Scientist: The target is a bacterial Pleckstrin homology domain-containing protein from Veillonella.

Target sequence: MLNYVESGTKKELYSHVLFDEAICFEFNAPRDVLVVTDKKIIAIDVQGLTGKKKEVLVIPFSKITAFSTETAGTFDFDLEVKIWASGIGLVEFTFLKGVKNFTELTKHLAKHIV

Starting minibinder: RYLLIVEFPDGSPLAFVVNDSKVEKMSKEEKVKLAISMLKSLSKGKSKKENEKFIKKIKKAYKEGKIGLVIIKN

Co-folded model of the target and the binder:
């Protein structure tokens, strides 16, 4: 499950897909990195026994057709962000309950997708 | 571009990108029908079950008079 970290913490994993843009949020889990910039979402899934397999998904804000976020008490311990994107479909991100900047992430998506 | 935001009773948002300016003039019922229609159009593969859950949630909240509908214009 994703937790908030200082932007740039695992930049070596995503610096090759940054192009003239600001890193606004970074979240990490043991095998996952989620980065949100002023232009796009970068999701990295580190796989394999040695961690040498990496899958990088880039979702430009212009490709997002819908999103949902968890903002208030549910029965679940986790918070979720769901992104519907053209050509990709539904992508889901799970966060630790009480993760820092979750509300700010929601505002960021609403601001930059419109 | 516009966002059509469905606010559920628990405060959680579901937001859709809408390019048609007619959304500004839509009634509550028309906005709800649009949201449901957009979820159906996005229902492919693994998203079908999840989108059906949202459709049921929208219909329940609308029937109970507890649905929020917000338009954001850029």
């Amino acid at each position: 499950m994703l937790n908030y970290v200082e932007s740039g913490t695992k930049k070596e994993l995503y610096s090759h897909v940054l192009f003239d843009e600001a890193i606004c949020f970074e979240f990490n889990a043991p095998r996952d990195v989620l980065v949100v910039t002023d232009k796009k979402i970068i999701a990295i899934d580190v796989q394999g026994l040695t961690g040498k397999k990496k899958e990088v998904l880039v979702i430009p804000f212009s490709k997002i057709t819908a999103f949902s976020t968890e903002t208030a008490g549910t029965f679940d311990f986790d918070l979720e962000v769901k992104i519907w994107a053209s050509g990709i479909g539904l992508v889901e991100f799970t966060f630790l309950k009480g993760v820092k900047n979750f509300t700010e992430l929601t505002k960021h998506l609403a601001k930059h997708i419109v | 571009r516009y966002l059509l935001i469905v606010e559920f009773p628990d405060g959680s948002p579901l937001a859709f990108v809408v390019n048609d300016s007619k959304v500004e003039k839509m009634s509550k019922e028309e906005k709800v029908k649009l949201a449901i229609s957009m979820l159906k159009s996005l229902s492919k593969g693994k998203s079908k079950k999840e989108n059906e859950k949202f459709i049921k949630k929208i219909k329940k909240a609308y029937k109970e008079g507890k649905i929020g509908l917000v338009i954001i214009k850029n």

Colleague: Every structure and outcome here is computed, so each verdict reflects a prediction about the interface rather than a measurement.

Scientist: What does Lys53Arg do in the binder's third helix?

Colleague: It outperforms the starting design in silico and becomes the reference. Lys53 has no stable target contact, whereas arginine forms a salt bridge with target Glu70, despite lying near the target's positive Lys82. Binder Ser12 and Phe54 also gain contact with Glu70, so the benefit may extend beyond the charge pair.

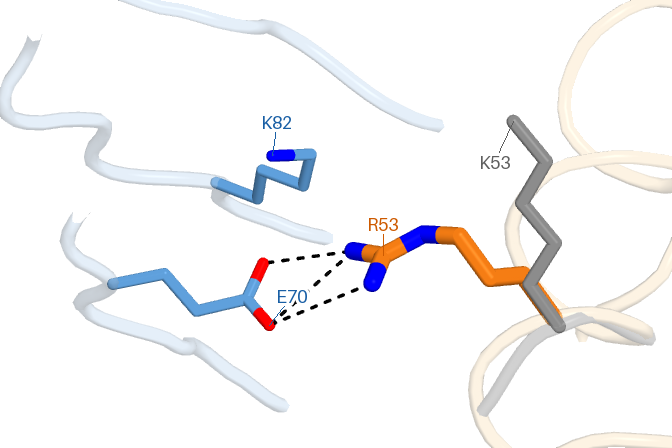
Lys53Arg, with the old side chain gray, the new one orange, and target Glu70 and Lys82 blue. These views use one predicted model apiece and draw its polar contacts as dashes; the discussion ignores those that don't recur across predictions.

Scientist: With Arg53 in place, what about Leu14Tyr in the second strand?

Colleague: Predicted affinity is far lower. Leu14 rests against target Ser68 and Trp84, and with tyrosine no reliable binding arrangement emerges. The larger, polar-tipped ring may not fit that space.

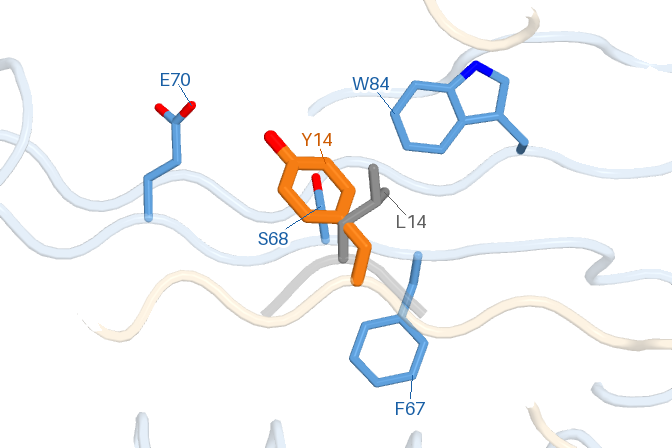
Leu14Tyr beside target Phe67, Ser68, Glu70 and Trp84.

Scientist: And Leu3Asn, in the first strand?

Colleague: The calculation strongly disfavors it. Leu3 sits against target Ala110 and Val114. Asparagine still touches Val114 and hydrogen-bonds to the Ala110 backbone, but that apparently cannot replace a hydrophobic side chain on this nonpolar patch.

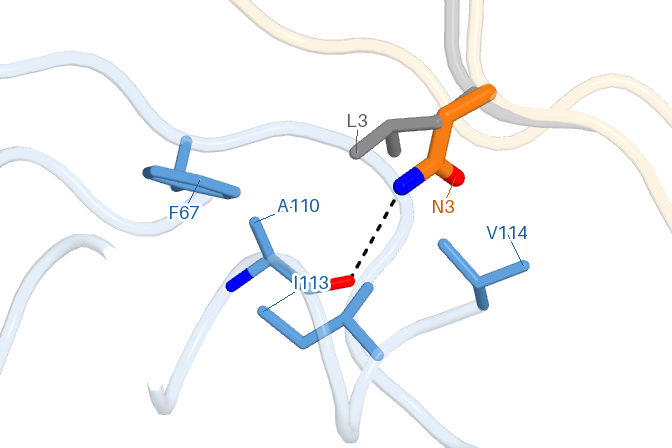
Leu3Asn with target Phe67, Ala110, Ile113 and Val114.

Scientist: How does Phe16Ala fare in the second strand?

Colleague: Computed binding goes down sharply. Phe16 lies against target Ala66, and the alanine candidate cannot be placed with confidence. Shrinking the side chain to a methyl group may remove support for the interface or the binder's own fold.

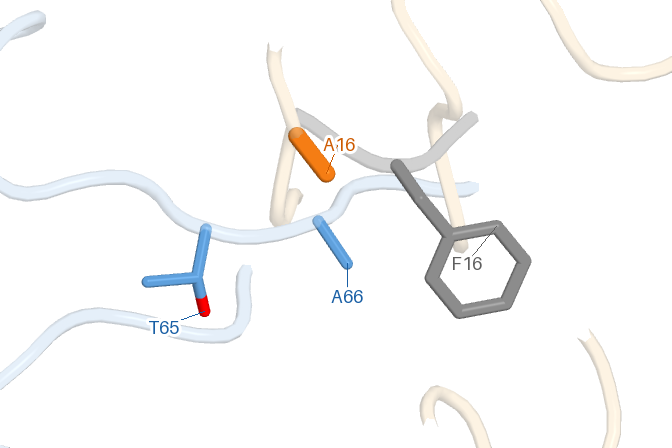
Phe16Ala laid onto the earlier design's pose, near target Thr65 and Ala66.

Scientist: What happens with Leu3Phe?

Colleague: It underperforms in silico by a wide margin. Leucine's fit against target Ala110 and Val114 gives way to an uncertain complex. Phenylalanine is also hydrophobic, which suggests that size or shape matters here too.

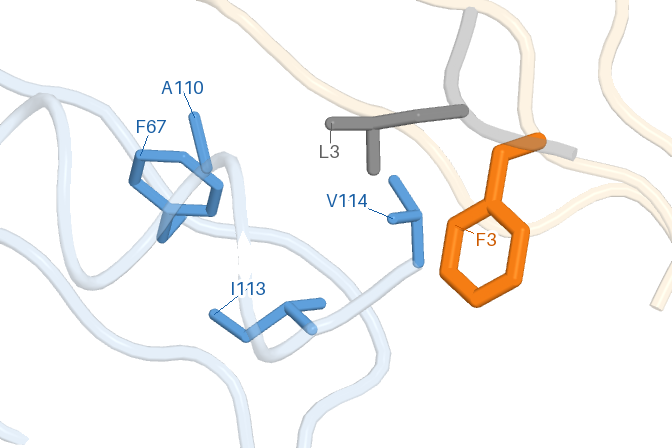
Leu3Phe with target Phe67, Ala110, Ile113 and Val114.

Scientist: What about Pro13Ile, in the second strand?

Colleague: Predicted affinity is higher, and this candidate, which retains Arg53, becomes the reference. Proline touches target Thr69 and shares a backbone hydrogen bond with it. Isoleucine keeps that bond while its side chain reaches target Phe67 and Thr106, and binder Asp10 gains a backbone hydrogen bond to target Thr71. Nonpolar contact and isoleucine's preference for strands could both contribute.

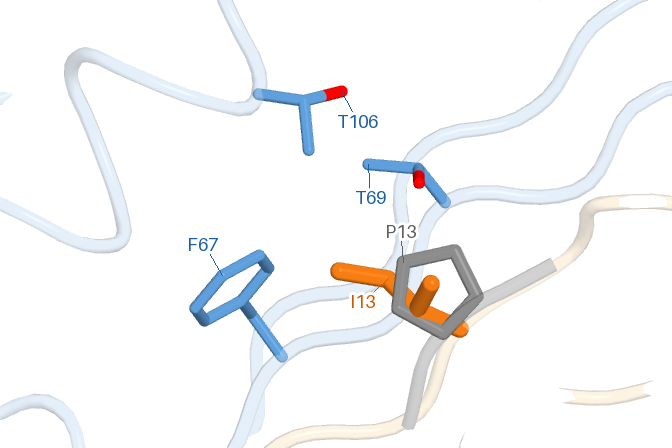
Pro13Ile beside target Phe67, Thr69 and Thr106.

Scientist: And Arg1Met, at the binder's amino terminus?

Colleague: Computed binding is about the same, so Arg1 stays. Arginine leans on target Val114, methionine only grazes it, and binder Ile72 loses its contact there. These peripheral contacts seem to matter little.

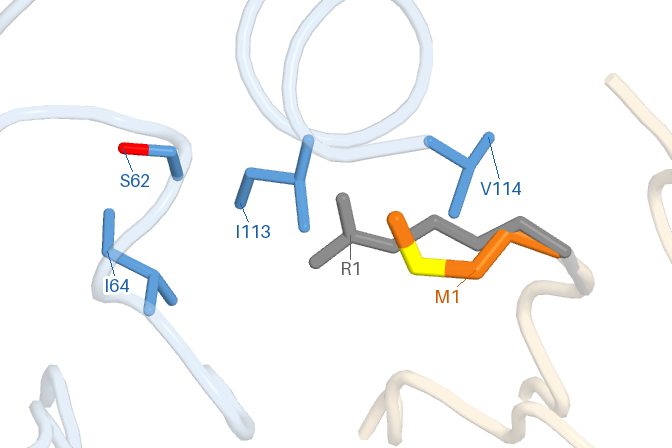
Arg1Met with target Ser62, Ile64, Ile113 and Val114.

Scientist: How does Leu3Tyr compare with the reference?

Colleague: The predicted effect is strongly negative. Tyrosine keeps leucine's partners, adds target Phe67 and Ile113, and hydrogen-bonds to the backbone of target Leu109 and Val114. Meanwhile, binder Ser12 loses its hydrogen bond to the backbone of target Thr71. Accommodating the ring may disturb the interface elsewhere.

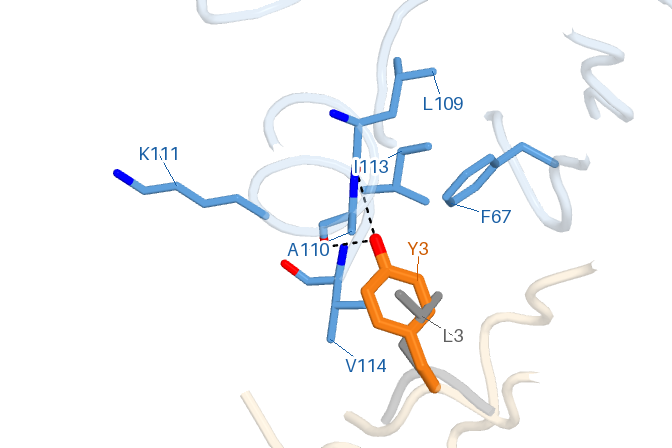
Leu3Tyr among target Phe67, Leu109, Ala110, Lys111, Ile113 and Val114.

Scientist: What does Lys44Asn do in its binder loop?

Colleague: The predicted effect is neutral, and it is not kept. Neither residue makes lasting contact with the target.

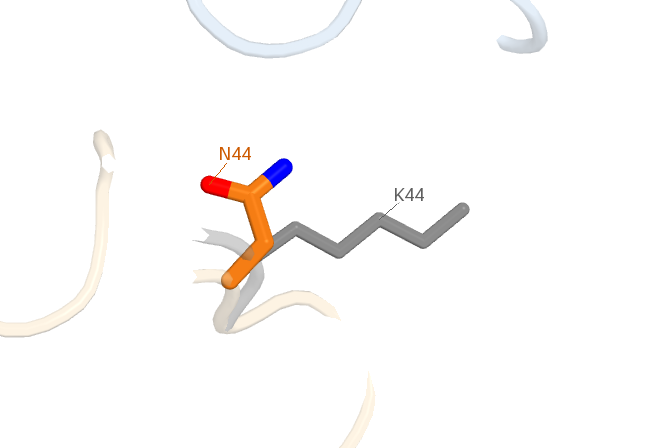
Lys44Asn, with no target residue close enough to be drawn.

Scientist: And Lys57Arg, in the third helix?

Colleague: Predicted affinity is essentially unchanged, so the reference stands. Lysine only brushes target Glu70, while arginine forms a salt bridge with it. Binder Arg53 already pairs with that glutamate, which may leave little to gain.

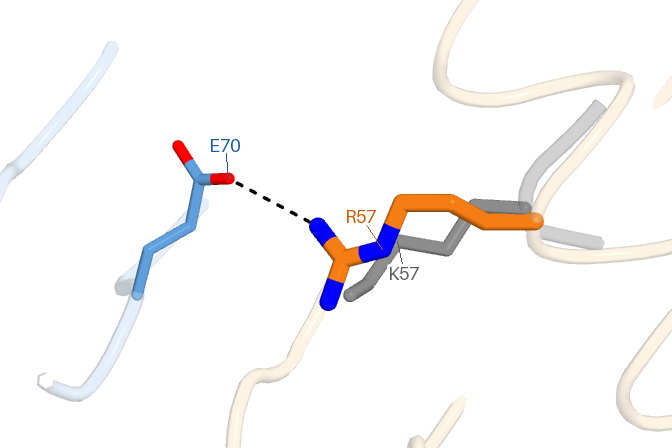
Lys57Arg beside target Glu70.

Scientist: What about Lys57His at the same position?

Colleague: It ties with the reference in silico and is not adopted. In place of lysine's faint contact with target Glu70, histidine meets target Thr74 and Phe75 and hydrogen-bonds to the Thr74 backbone. Binder Phe8 reaches those residues too, but the salt bridge from binder Arg53 to Glu70 disappears. The gains and losses may cancel.

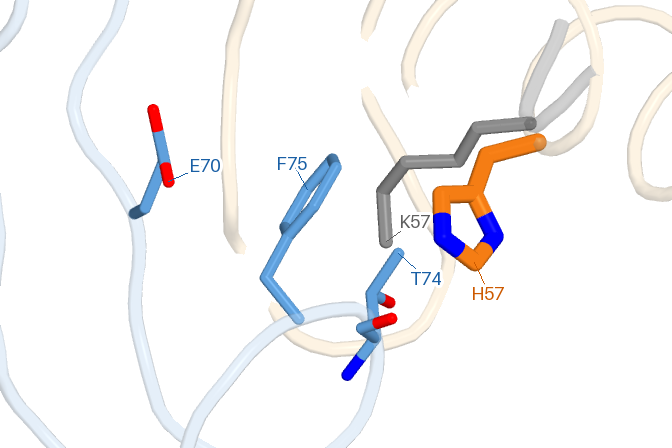
Lys57His with target Glu70, Thr74 and Phe75.

Scientist: How does Lys73Glu fare in the third strand?

Colleague: The calculation has no real preference, so Lys73 remains. Either side chain scarcely reaches target Val114, which probably explains why reversing the charge is tolerated. Binder Ile72 again loses its Val114 contact without evident cost.

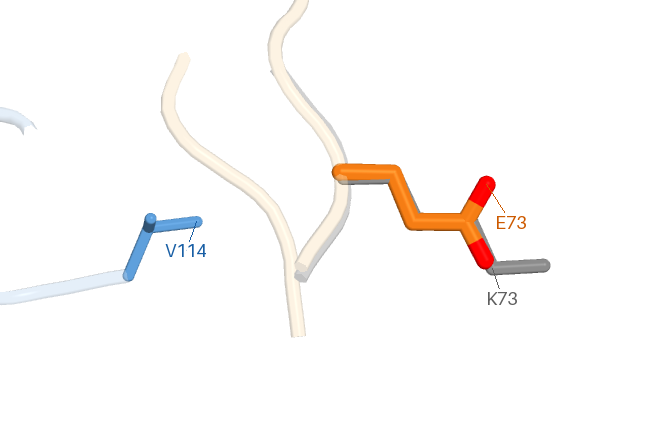
Lys73Glu near target Val114.

Scientist: What is the result for Leu3Asp?

Colleague: Computed binding drops steeply, and the prediction offers no dependable placement for the binder. Putting a charge where leucine covers target Ala110 and Val114 probably carries a heavy cost in shedding water.

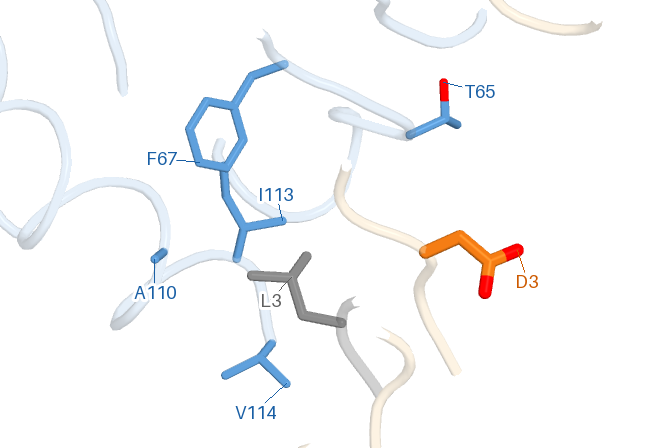
Leu3Asp laid onto the earlier design's pose, with target Thr65, Phe67, Ala110, Ile113 and Val114.

Scientist: And Leu3Phe, now that the binder carries Ile13?

Colleague: It is disfavored by the calculation, though by a smaller margin than before. This time the ring has a defined position, adding target Phe67 and Ile113 to leucine's partners. However, binder Ile13 loses target Thr106, and binder Ile72 loses target Val114. As with tyrosine, extra bulk may shift the surrounding fit.

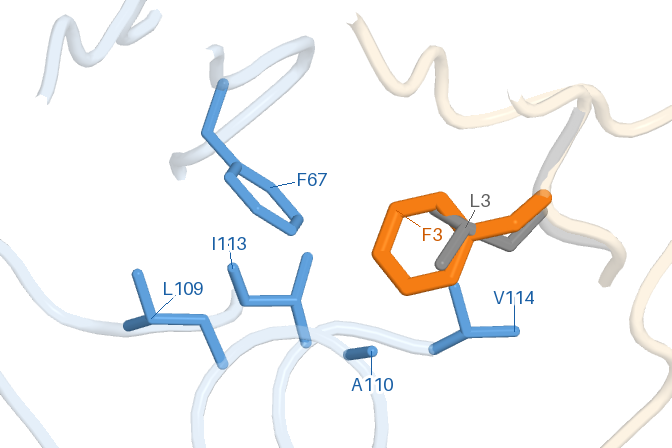
Leu3Phe among target Phe67, Leu109, Ala110, Ile113 and Val114.

Scientist: What does Ile13Leu do?

Colleague: Predicted affinity holds level, and Ile13 stays. Leucine preserves the backbone bond with target Thr69 and the contact with target Phe67, but misses target Thr106. Binder Ser12 also loses its bond to target Thr71. Both lost contacts therefore look dispensable, so neither alone is likely to explain the results for aromatic rings at binder position 3.

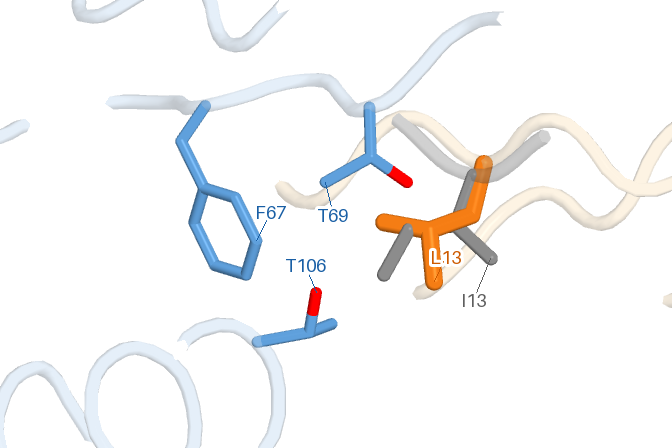
Ile13Leu beside target Phe67, Thr69 and Thr106.

Scientist: How about Val17Ile, further along that strand?

Colleague: It performs much like the reference in silico and is not carried forward. Both residues touch target Thr65 and pair with its backbone. Isoleucine also reaches target Ile113, with no apparent benefit.

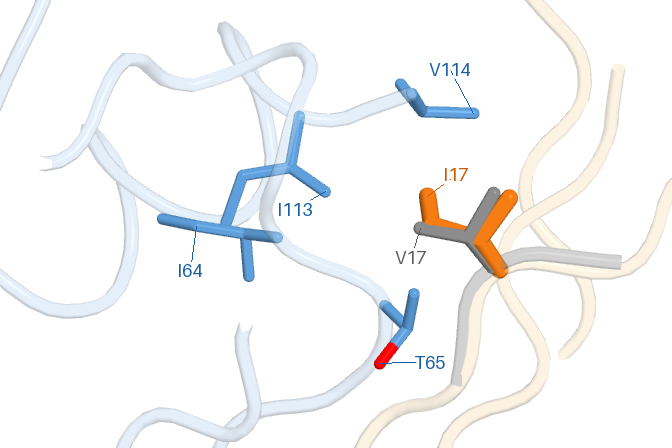
Val17Ile with target Ile64, Thr65, Ile113 and Val114.

Scientist: What happens with Phe54Asn in the third helix?

Colleague: The predicted effect is large and negative. Phe54 spans target Ser68, Glu70 and Trp84, whereas asparagine makes only glancing contact with Trp84. Binder Glu50 gains contact with that tryptophan, but apparently cannot substitute for the broad aromatic surface.

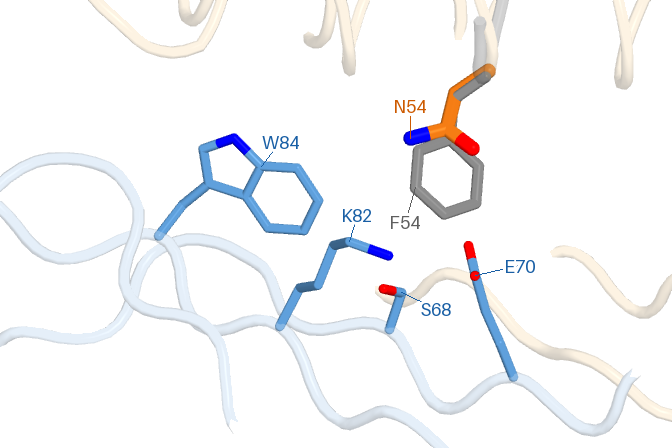
Phe54Asn with target Ser68, Glu70, Lys82 and Trp84.

Scientist: And Ala15Leu, in the second strand?

Colleague: Predicted affinity is much lower. Ala15 pairs with the backbone of target Phe67 and nestles against that residue, while leucine leaves the binding arrangement unresolved. A larger side chain probably crowds the closely paired strands.

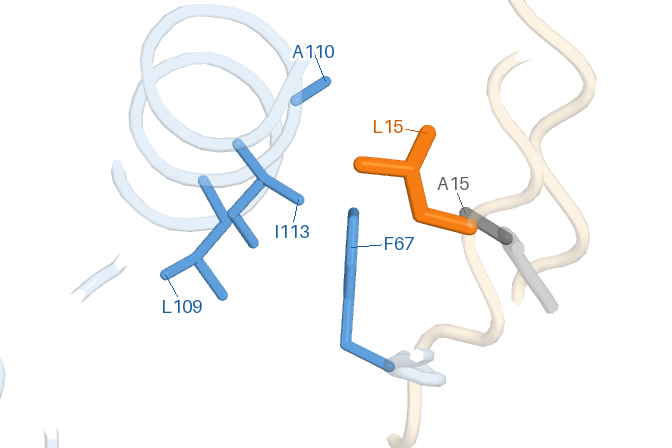
Ala15Leu laid onto the earlier design's pose, with target Phe67, Leu109, Ala110 and Ile113.

Scientist: What does Phe16Glu do?

Colleague: Computed binding hardly moves, and the reference is retained. Phenylalanine rests on target Ala66, while glutamate only skims it and Thr65. Binder Ile13 shifts its packing from target Thr106 to Thr69, and binder Leu14 loses target Ser68. These contacts do not explain why glutamate is tolerated when alanine is not. Side-chain length might matter, but the alanine candidate also has Pro13, so the comparison is imperfect.

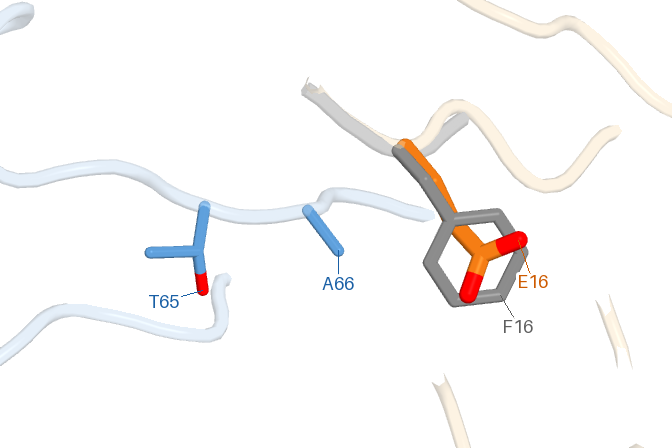
Phe16Glu beside target Thr65 and Ala66.

Scientist: Which design is best overall?

Colleague: The one carrying Pro13Ile+Lys53Arg, which far outperforms the starting design in silico and has a confidently predicted interface.

Final sequence: RYLLIVEFPDGSILAFVVNDSKVEKMSKEEKVKLAISMLKSLSKGKSKKENERFIKKIKKAYKEGKIGLVIIKN

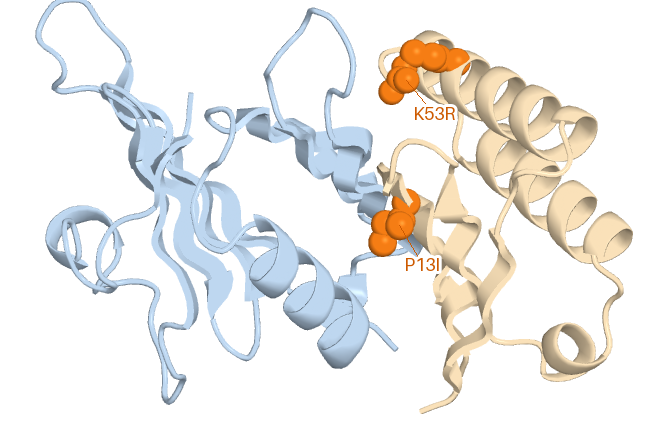
The final complex, with the target pale blue, the binder pale orange, and the side chains from Pro13Ile+Lys53Arg as orange spheres.

Scientist: So what does this target want from a binder?

Colleague: The predictions favor a strand that pairs with the target's own, with binder positions 13, 15 and 17 bonded through the backbone to target Thr69, Phe67 and Thr65. Along it, they favor isoleucine or leucine at 13 to reach Phe67, leucine at 14 against target Trp84, a small alanine at 15, and valine or isoleucine at 17. Position 16 accepts phenylalanine or glutamate.

Beside that strand, they favor binder Leu3 on target Ala110 and Val114. From the binder's third helix, they favor an aromatic Phe54 against target Trp84, and Arg53 paired with target Glu70.

The calculation argues against polar, charged or aromatic replacements at binder position 3, added bulk at 14 or 15, alanine at 16, and a small polar residue at 54. The mutations tried at 1, 44, 57 and 73 make little difference, and extra contacts alone do not reliably raise predicted affinity.